# Mutational analysis of a minibinder against an Acidobacteriota RNase H type-1 domain-containing protein

Target sequence: MIVAYIDGGARGNPGPAGYGVRIEAADGTLLDELHGGIGIATNNVAEYNGLLAALQWAIDRGERDVHIRADSELLVKQMRGEYKVKNPGLQALCARARLLVMQLDRVVFEHVRREFNKEADRLSNLGMDEAEAAVRSGVPRATD

Starting binder sequence: QRPLRPDEARIELRIGDKVREFIVERKELFNAVDRAIEFFYERGIEEYENRIEMDGKKLILRGGDLEAEIIILSQ

Backbone model:
């Protein structure tokens, strides 16, 4: 069993967006940290990209039992089937997330308060920084 | 049928009345979702819902009167 804390955000809605994932063993030992920019997107799109990254990490590492912790109540309820996904962009991401869930033995979605999701939030800000830098420059330089 | 390679999955894709079976690379699994979404879009269906059934083996997308199903048969 692993625990993945996910978050995502955008600077503007839409705006430069990124995700963050903190992955722990059941005893709290740090296993990995992920982040990435996703270009211009909304907060909800960024949060779903964090979910996709966490699920893919588990599949790639042969982890079959995954607990997802998110401070997005909307995402948790949507993935539990308690809320409908009406936004077309989110519908596609949700379907992709479910296809990844089908490749695992057990996935649990848990809502956590923001103060218990600080590391994923920090990582998502790194992702947003990457997206913001990419929008401004387009091409990395040697002095970067 | 030949044995699957470690990076492959065998899937069944039902779109409307048509059913097809594929072996795909795992990295290409999202293409099945994209085909289902395109099917709805071509018919003017912009909203659809999705859910997992069959003890975690089937993804169903439903919009209007139309349905698409993706089943992971083996992996």
């Amino acid at each position: 069993m692993i625990v993945a804390y996910i978050d995502g955000g955008a600077r503007g809605n839409p705006g430069p967006a990124g995700y963050g994932v903190r992955i722990e063993a059941a005893d709290g030992t740090l296993l990995d940290e992920l982040h990435g920019g996703i270009g211009i997107a909304t907060n909800n799109v960024a949060e779903y990209n964090g979910l996709l990254a966490a699920l893919q990490w588990a599949i790639d590492r042969g982890e079959r039992d995954v607990h997802i912790r998110a401070d997005s109540e909307l995402l948790v309820k949507q993935m539990r089937g308690e809320y409908k996904v009406k936004n077309p962009g989110l519908q596609a991401l949700c379907a992709r997330a479910r296809l990844l869930v089908m490749q695992l033995d057990r996935v649990v979605f848990e809502h956590v308060r923001r103060e218990f999701n600080k590391e994923a939030d920090r990582l998502s800000n790194l992702g947003m920084d990457e997206a913001e830098a990419a929008v401004r420059s387009g091409v990395p330089r040697a002095t970067d | 049928q030949r044995p699957l390679r470690p990076d492959e999955a065998r899937i069944e894709l039902r779109i409307g009345d048509k059913v097809r079976e594929f072996i795909v690379e795992r990295k290409e699994l999202f293409n099945a979702v994209d085909r289902a979404i395109e099917f709805f879009y071509e018919r003017g269906i912009e909203e659809y819902e999705n859910r997992i059934e069959m003890d975690g083996k089937k993804l169903i997308l439903r919009g209007g009167d139309l349905e698409a199903e993706i089943i992971i048969l083996s992996q």

The target was an RNase H type-1 domain-containing protein from Acidobacteriota, or possibly one domain of it. The 75-residue binder lay along a target helix presenting small alanines (Ala92, Ala95), larger nonpolar residues (Leu99 to Met102) and polar side chains (Gln91, Arg96, Arg98, Gln103). Its first helix supplied Leu29, Phe30, Asp34 and Ile37, its strands Asn50, Ile52, Leu59 and Ile72, and its loops Tyr48 and Gln75.

All structures and binding effects were computed rather than measured. Each variant was made from, and compared with, the best binder up to that point, termed the parent sequence. Residues below belong to the binder unless assigned to the target.

## 1. Met54Pro

Under Met54Pro, the predicted affinity moved upward. Neither residue made a lasting target contact from this loop, but Val33 gained packing against target Ala95, and Ile72 against target Leu99 and Gln103. Proline restricts the backbone and may have helped seat the neighbouring surface. The mutation was carried forward.

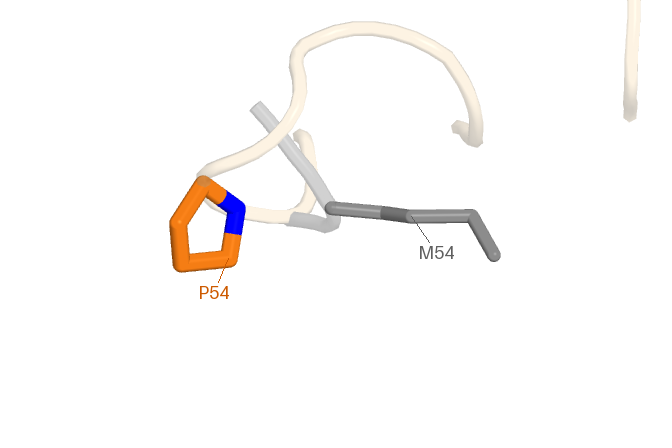
Met54Pro, with the old side chain gray and the new one orange; target residues, blue in close-ups, are too distant to appear here. These views use one predicted model apiece and draw its polar contacts as dashes; the text follows the consensus of the predictions, so the two can differ.

## 2. Glu47Ser/Glu49Phe

Glu47Ser/Glu49Phe greatly weakened predicted binding. In the parent sequence, loop residue Glu47 grazed target Gln91, and Glu49, on strand 3, formed a salt bridge with target Lys84. The variant could not be placed reliably on the target. Removing acidic groups beside a basic site may have been costly, although the two mutations were not separated.

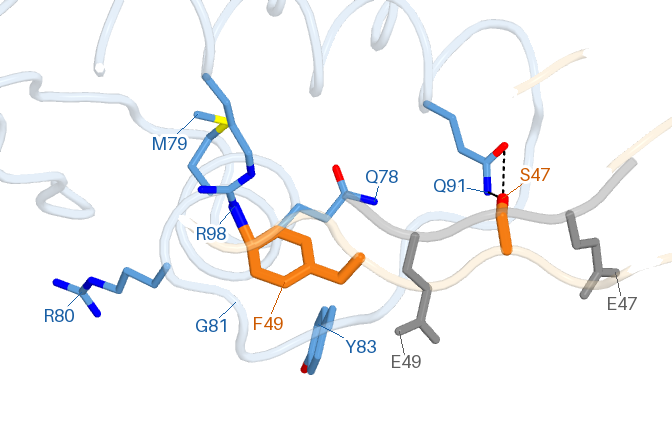
Glu47Ser/Glu49Phe, with target residues including Gln78, Arg80, Tyr83, Gln91 and Arg98.

## 3. Tyr48His/Glu49Trp

In terms of predicted binding, Tyr48His/Glu49Trp made the binder superior to the parent sequence. Like tyrosine, His48 lay against target Gln91 and hydrogen-bonded to it through the backbone. Trp49 gave up the salt bridge to target Lys84 without finding another stable partner, and Ile72 lost contact with target Leu99. These contacts did not explain the gain. Both mutations were carried forward.

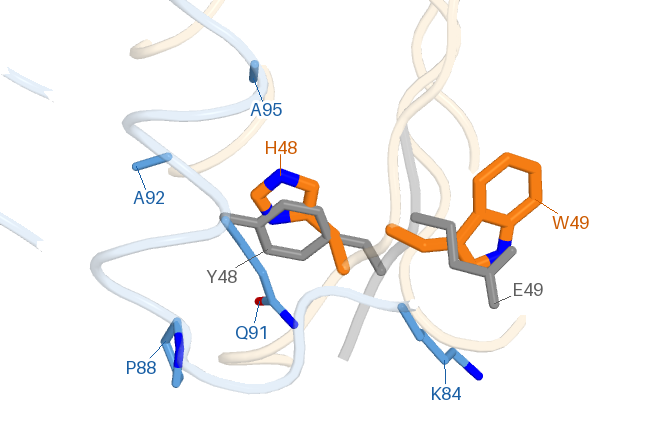
Tyr48His/Glu49Trp, with target Lys84, Pro88, Gln91, Ala92 and Ala95.

## 4. Glu46Leu

Under Glu46Leu, the computed affinity fell steeply. This loop glutamate had only brushed target Pro88 and Gln91, yet the leucine variant had no dependable binding geometry. Such light contact could hardly account for the loss, which suggested a role for the charge or for the shape of the loop.

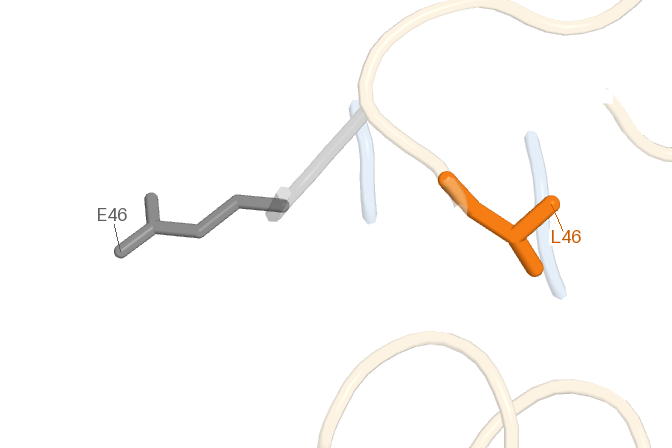
Glu46Leu superimposed on the parent pose, with no target residue near enough to draw.

## 5. Val33Tyr/Arg51Asp

Val33Tyr/Arg51Asp weakened modelled binding substantially. Tyr33, in helix 1, still met target Ala95. On strand 3, Asp51 formed a salt bridge with target Arg98, which Arg51 had scarcely reached, while Gln75 gained a hydrogen bond to the backbone of target Met102.

However, Asp34 lost its salt bridge to target Arg96, Ile37 its packing with target Ala92, and His48 its packing with target Gln91. The bulky tyrosine may have wedged the helices apart, though a contribution from Asp51 could not be excluded.

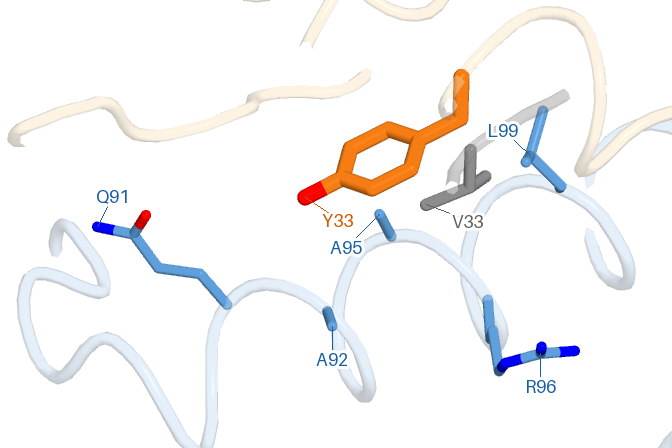
Val33Tyr, with target Gln91, Ala92, Ala95, Arg96 and Leu99.

## 6. Glu46Arg

Glu46Arg was predicted to leave the binder far inferior to the parent sequence. The glutamate's marginal contacts with target Pro88 and Gln91 gave way to an uncertain placement of the whole binder. Because a nonpolar and a basic replacement both fared badly, the acidic group itself probably mattered, perhaps by complementing the target's positive charge or by supporting the loop.

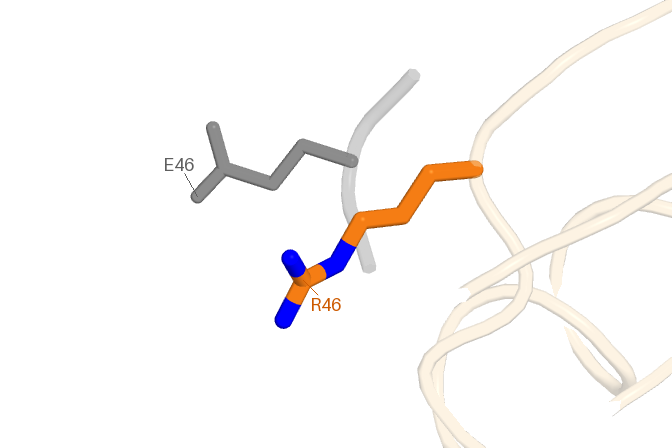
Glu46Arg superimposed on the parent pose, with no target residue within drawing range.

## 7. Ile52Arg

Under Ile52Arg, the expected affinity dropped sharply. From strand 3, Ile52 had nestled against target Arg98, Val101 and Met102, whereas the variant yielded no credible complex. Arginine presumably suited this patch poorly, since it replaced a compact hydrophobic group and would bring a positive charge next to target Arg98.

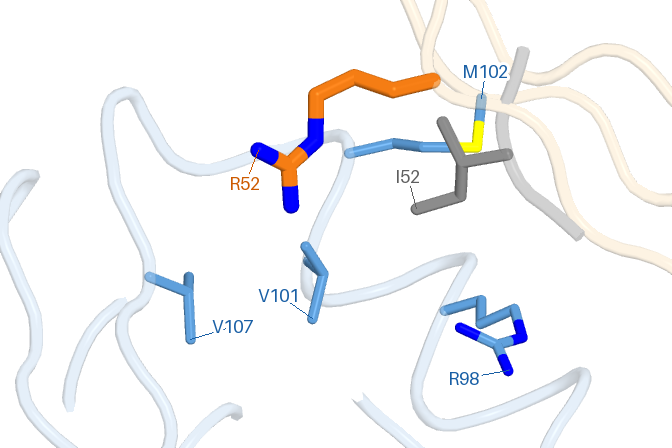
Ile52Arg superimposed on the parent pose, with target Arg98, Val101, Met102 and Val107.

## 8. Glu47Arg

Glu47Arg severely weakened predicted binding. Glu47 had sat at the fringe of target Lys86, Pro88 and Gln91, and with arginine the binder's position was unresolved. Reversing the charge near target Lys86 may have introduced repulsion. A preference for an acid here would also fit the result for Glu47Ser/Glu49Phe.

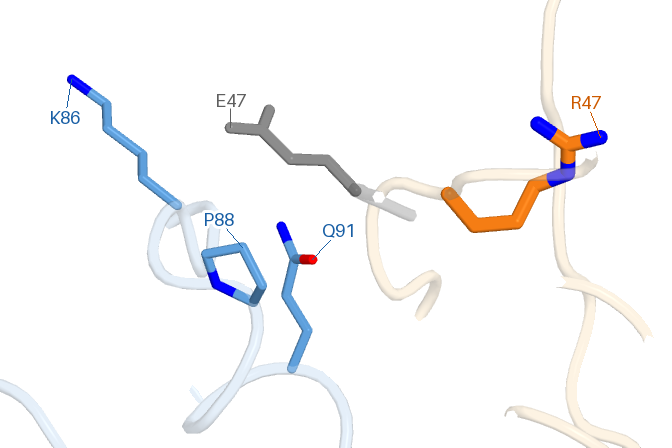
Glu47Arg superimposed on the parent pose, with target Lys86, Pro88 and Gln91.

## 9. His48Glu/Gln75His

In terms of modelled binding, His48Glu/Gln75His made the binder much inferior to the parent sequence. Glu48 kept the backbone hydrogen bond to target Gln91 but no longer packed against it, while Glu47 gained both kinds of contact with that residue. At the C terminus, His75 rested on target Gln103 as glutamine had. A ring at position 48 may cover target Gln91 better than a carboxylate does, but neither mutation was tested alone.

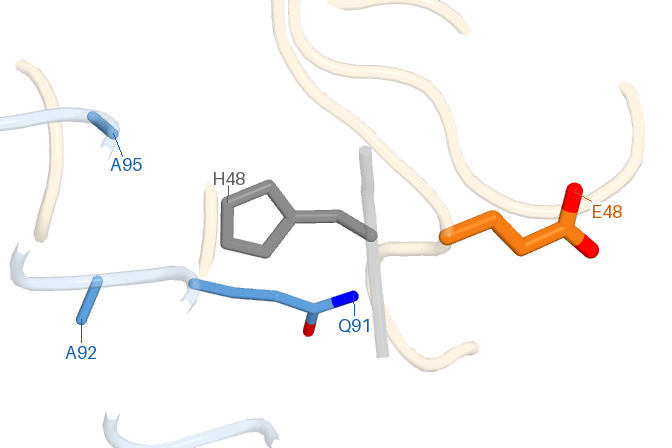
His48Glu, with target Gln91, Ala92 and Ala95.

## 10. Ile37Phe

Under Ile37Phe, the predicted affinity moved far downward. Ile37, in helix 1, had contacted target Ala92. Phenylalanine extended this to target Gln91 and Ala95, and His48 added a hydrogen bond to target Gln91, so lost contacts did not explain the result. The target's alanines allow a close approach, and an aromatic ring may have fitted there only with strain.

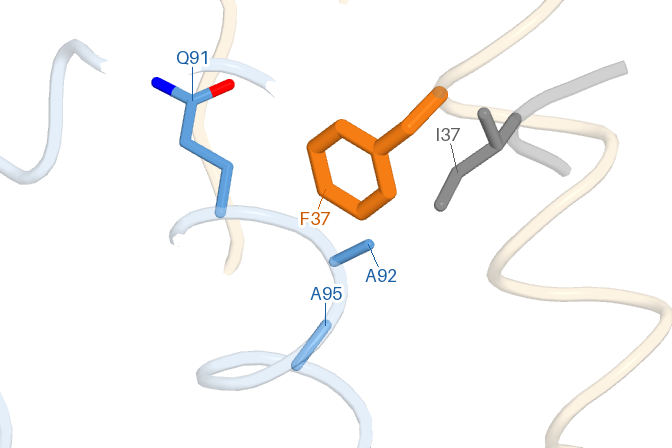
Ile37Phe, with target Gln91, Ala92 and Ala95.

## 11. Val33Ala/Gln75Asn

Val33Ala/Gln75Asn strongly weakened computed binding. Val33 had packed against target Ala95 and Gln75 against target Gln103, but with both side chains shortened, no trustworthy arrangement emerged. Alanine facing alanine may have left a gap between the helices, although the terminal mutation could also have contributed.

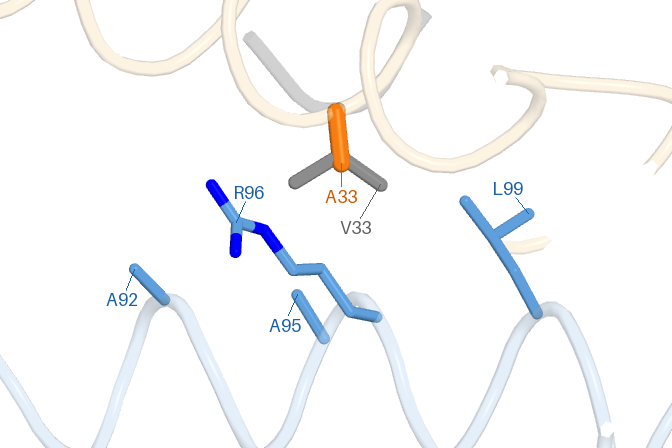
Val33Ala, with target Ala92, Ala95, Arg96 and Leu99.

## 12. Leu29Phe

Leu29Phe was predicted to make the binder greatly inferior to the parent sequence. Both side chains reached from helix 1 to target Leu99 and Gln103, and the unchanged contacts offered no explanation. The larger, flat ring possibly matched this surface less well than branched leucine.

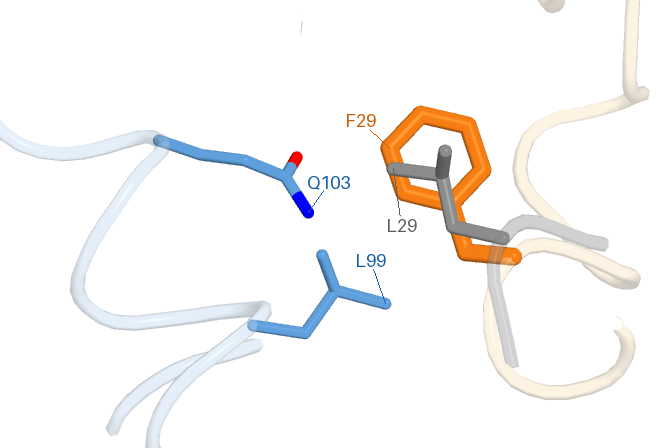
Leu29Phe, with target Leu99 and Gln103.

## 13. Trp49Glu/Ile72Leu

Under Trp49Glu/Ile72Leu, the modelled affinity rose. The return to glutamate restored the salt bridge with target Lys84, where tryptophan had lacked a persistent partner. Leu72, on strand 5, preserved the packing against target Met102. Glu47 also settled against target Gln91, while Gln75 lost its packing with target Gln103.

The recovered charge pair, a better fit of leucine, or both could have produced the gain. Both mutations were carried forward, joining His48 and Pro54.

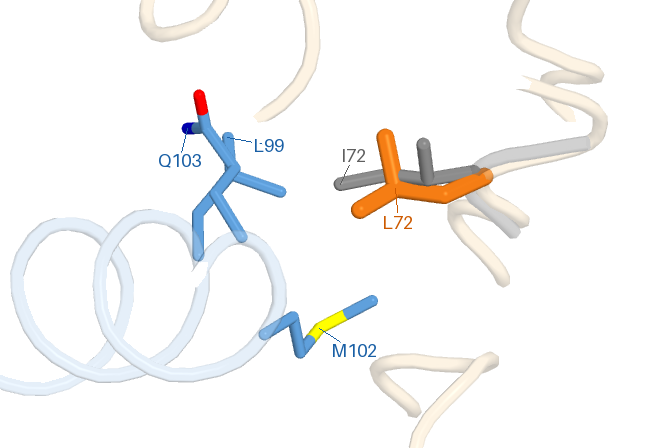
Ile72Leu, with target Leu99, Met102 and Gln103.

## 14. Val33Ser/Gly56Trp

Val33Ser/Gly56Trp weakened predicted binding by a wide margin. Val33 had covered target Ala95, and loop residue Gly56 had just skirted target Met102; the variant had no well-defined bound position. Serine would put a small polar group at a nonpolar contact, and tryptophan could crowd or distort the loop. Either might have sufficed.

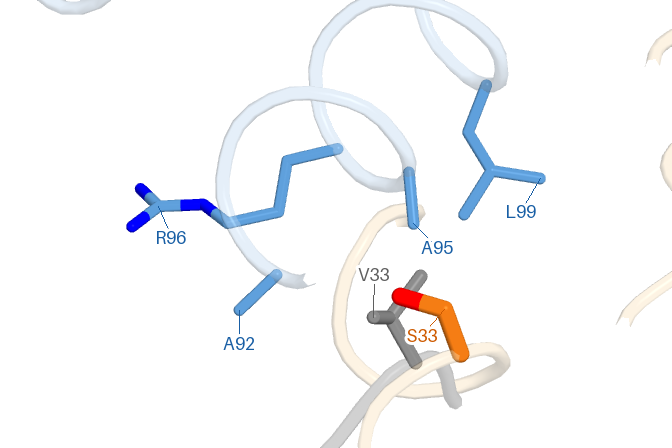
Val33Ser, with target Ala92, Ala95, Arg96 and Leu99.

## 15. Phe30Leu

In terms of expected binding, Phe30Leu left the binder on par with the parent sequence. Leucine kept the contacts from helix 1 to target Arg96 and Leu100 and added target Leu99. Val33 gained packing with target Arg96, Ile70 with target Leu99, and Gln75 hydrogen-bonded to the backbone of target Gln103, while Glu47 lost its packing with target Gln91. The aromatic ring thus appeared dispensable, but the mutation was not adopted.

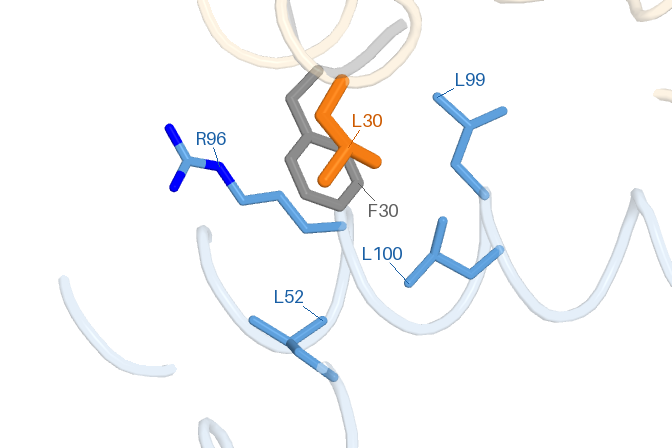
Phe30Leu, with target Leu52, Arg96, Leu99 and Leu100.

## 16. Lys57Arg

Under Lys57Arg, the computed affinity did not move appreciably. Both residues made only glancing contact with target Met102 from a loop. Exchanging one long basic side chain for another at the periphery presumably altered little, and Lys57 was retained.

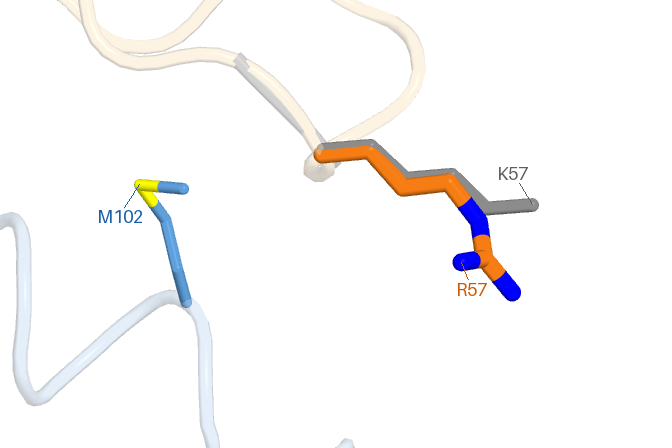
Lys57Arg, with target Met102.

## 17. Phe30Pro

Phe30Pro had essentially no effect on predicted binding. Proline stayed against target Arg96 but did not reach target Leu100, and Glu47 lost its packing with target Gln91. New contacts from Val33, Leu59 and Ile70, to target Arg96, Ala95 and Leu99 respectively, may have compensated. Proline usually disrupts helices, but was perhaps tolerated because this position lay near the start of helix 1. Phe30 was retained.

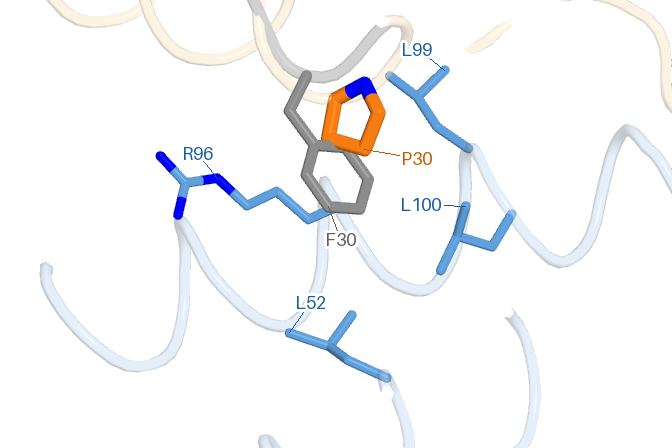
Phe30Pro, with target Leu52, Arg96, Leu99 and Leu100.

## 18. Leu29Met/Leu61Tyr

In terms of computed binding, Leu29Met/Leu61Tyr made the binder far inferior to the parent sequence. Leu29 had lain against target Leu99 and Gln103, and Leu61, on strand 4, had lightly touched target Ala95. The variant's placement was too uncertain to assign contacts. Flexible methionine may have packed less firmly, or tyrosine may have disturbed the binder's own packing.

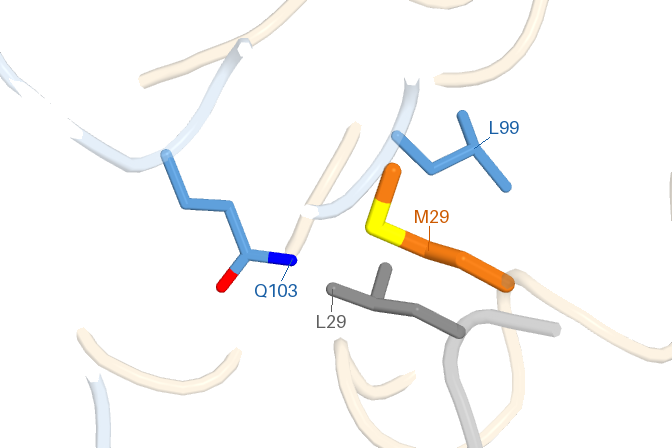
Leu29Met, with target Leu99 and Gln103.

## Final design and interface preferences

The best design was variant 13, which differed from the start by Tyr48His/Met54Pro/Ile72Leu. Its predicted binding was far better than that of the starting binder, and its interface was modelled with confidence.

Final binder sequence: QRPLRPDEARIELRIGDKVREFIVERKELFNAVDRAIEFFYERGIEEHENRIEPDGKKLILRGGDLEAEIILLSQ

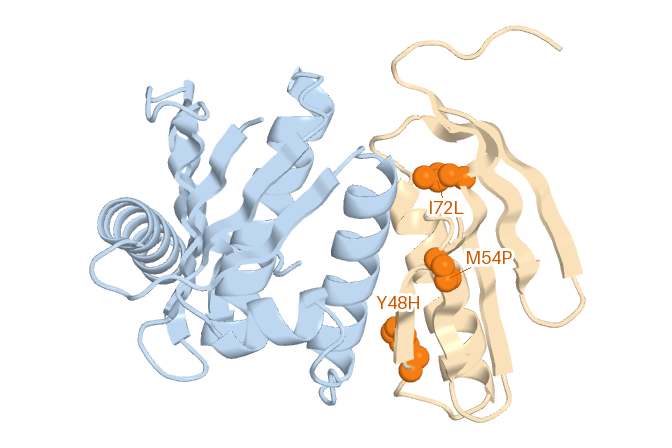
The final complex, with the target pale blue, the binder pale orange and side chains that differ from the start as orange spheres.

The predictions favored medium-sized aliphatic side chains along the target helix. On the binder's helix, Leu29 met target Leu99 and Gln103, while Val33 and Ile37 faced target Ala95 and Ala92. On its strands, Ile52, Leu59 and Leu72 gathered around target Met102. Position 30 was permissive, accepting leucine or proline in place of phenylalanine, and proline was preferred to methionine at loop position 54, outside the contact surface.

Polar contacts bordered this core. Asp34 and Glu49 paired with target Arg96 and Lys84, although one improved variant lacked the latter pair. Asn50 hydrogen-bonded to target Arg98 and the backbone of target Gln91, and Arg26 to target Gln103. In the loop beside target Gln91, the predictions favored glutamate at positions 46 and 47 and, less certainly, a ring at 48.

They disfavored phenylalanine at 29 or 37, arginine at 46, 47 or 52, and leucine at 46. Replacing Val33 with a larger or smaller residue also appeared unfavorable, though this was tested only alongside other mutations. Overall, the predictions favored a closely fitted aliphatic surface with an acidic edge, free of added bulk opposite the target's alanines and of added positive charge near its basic residues.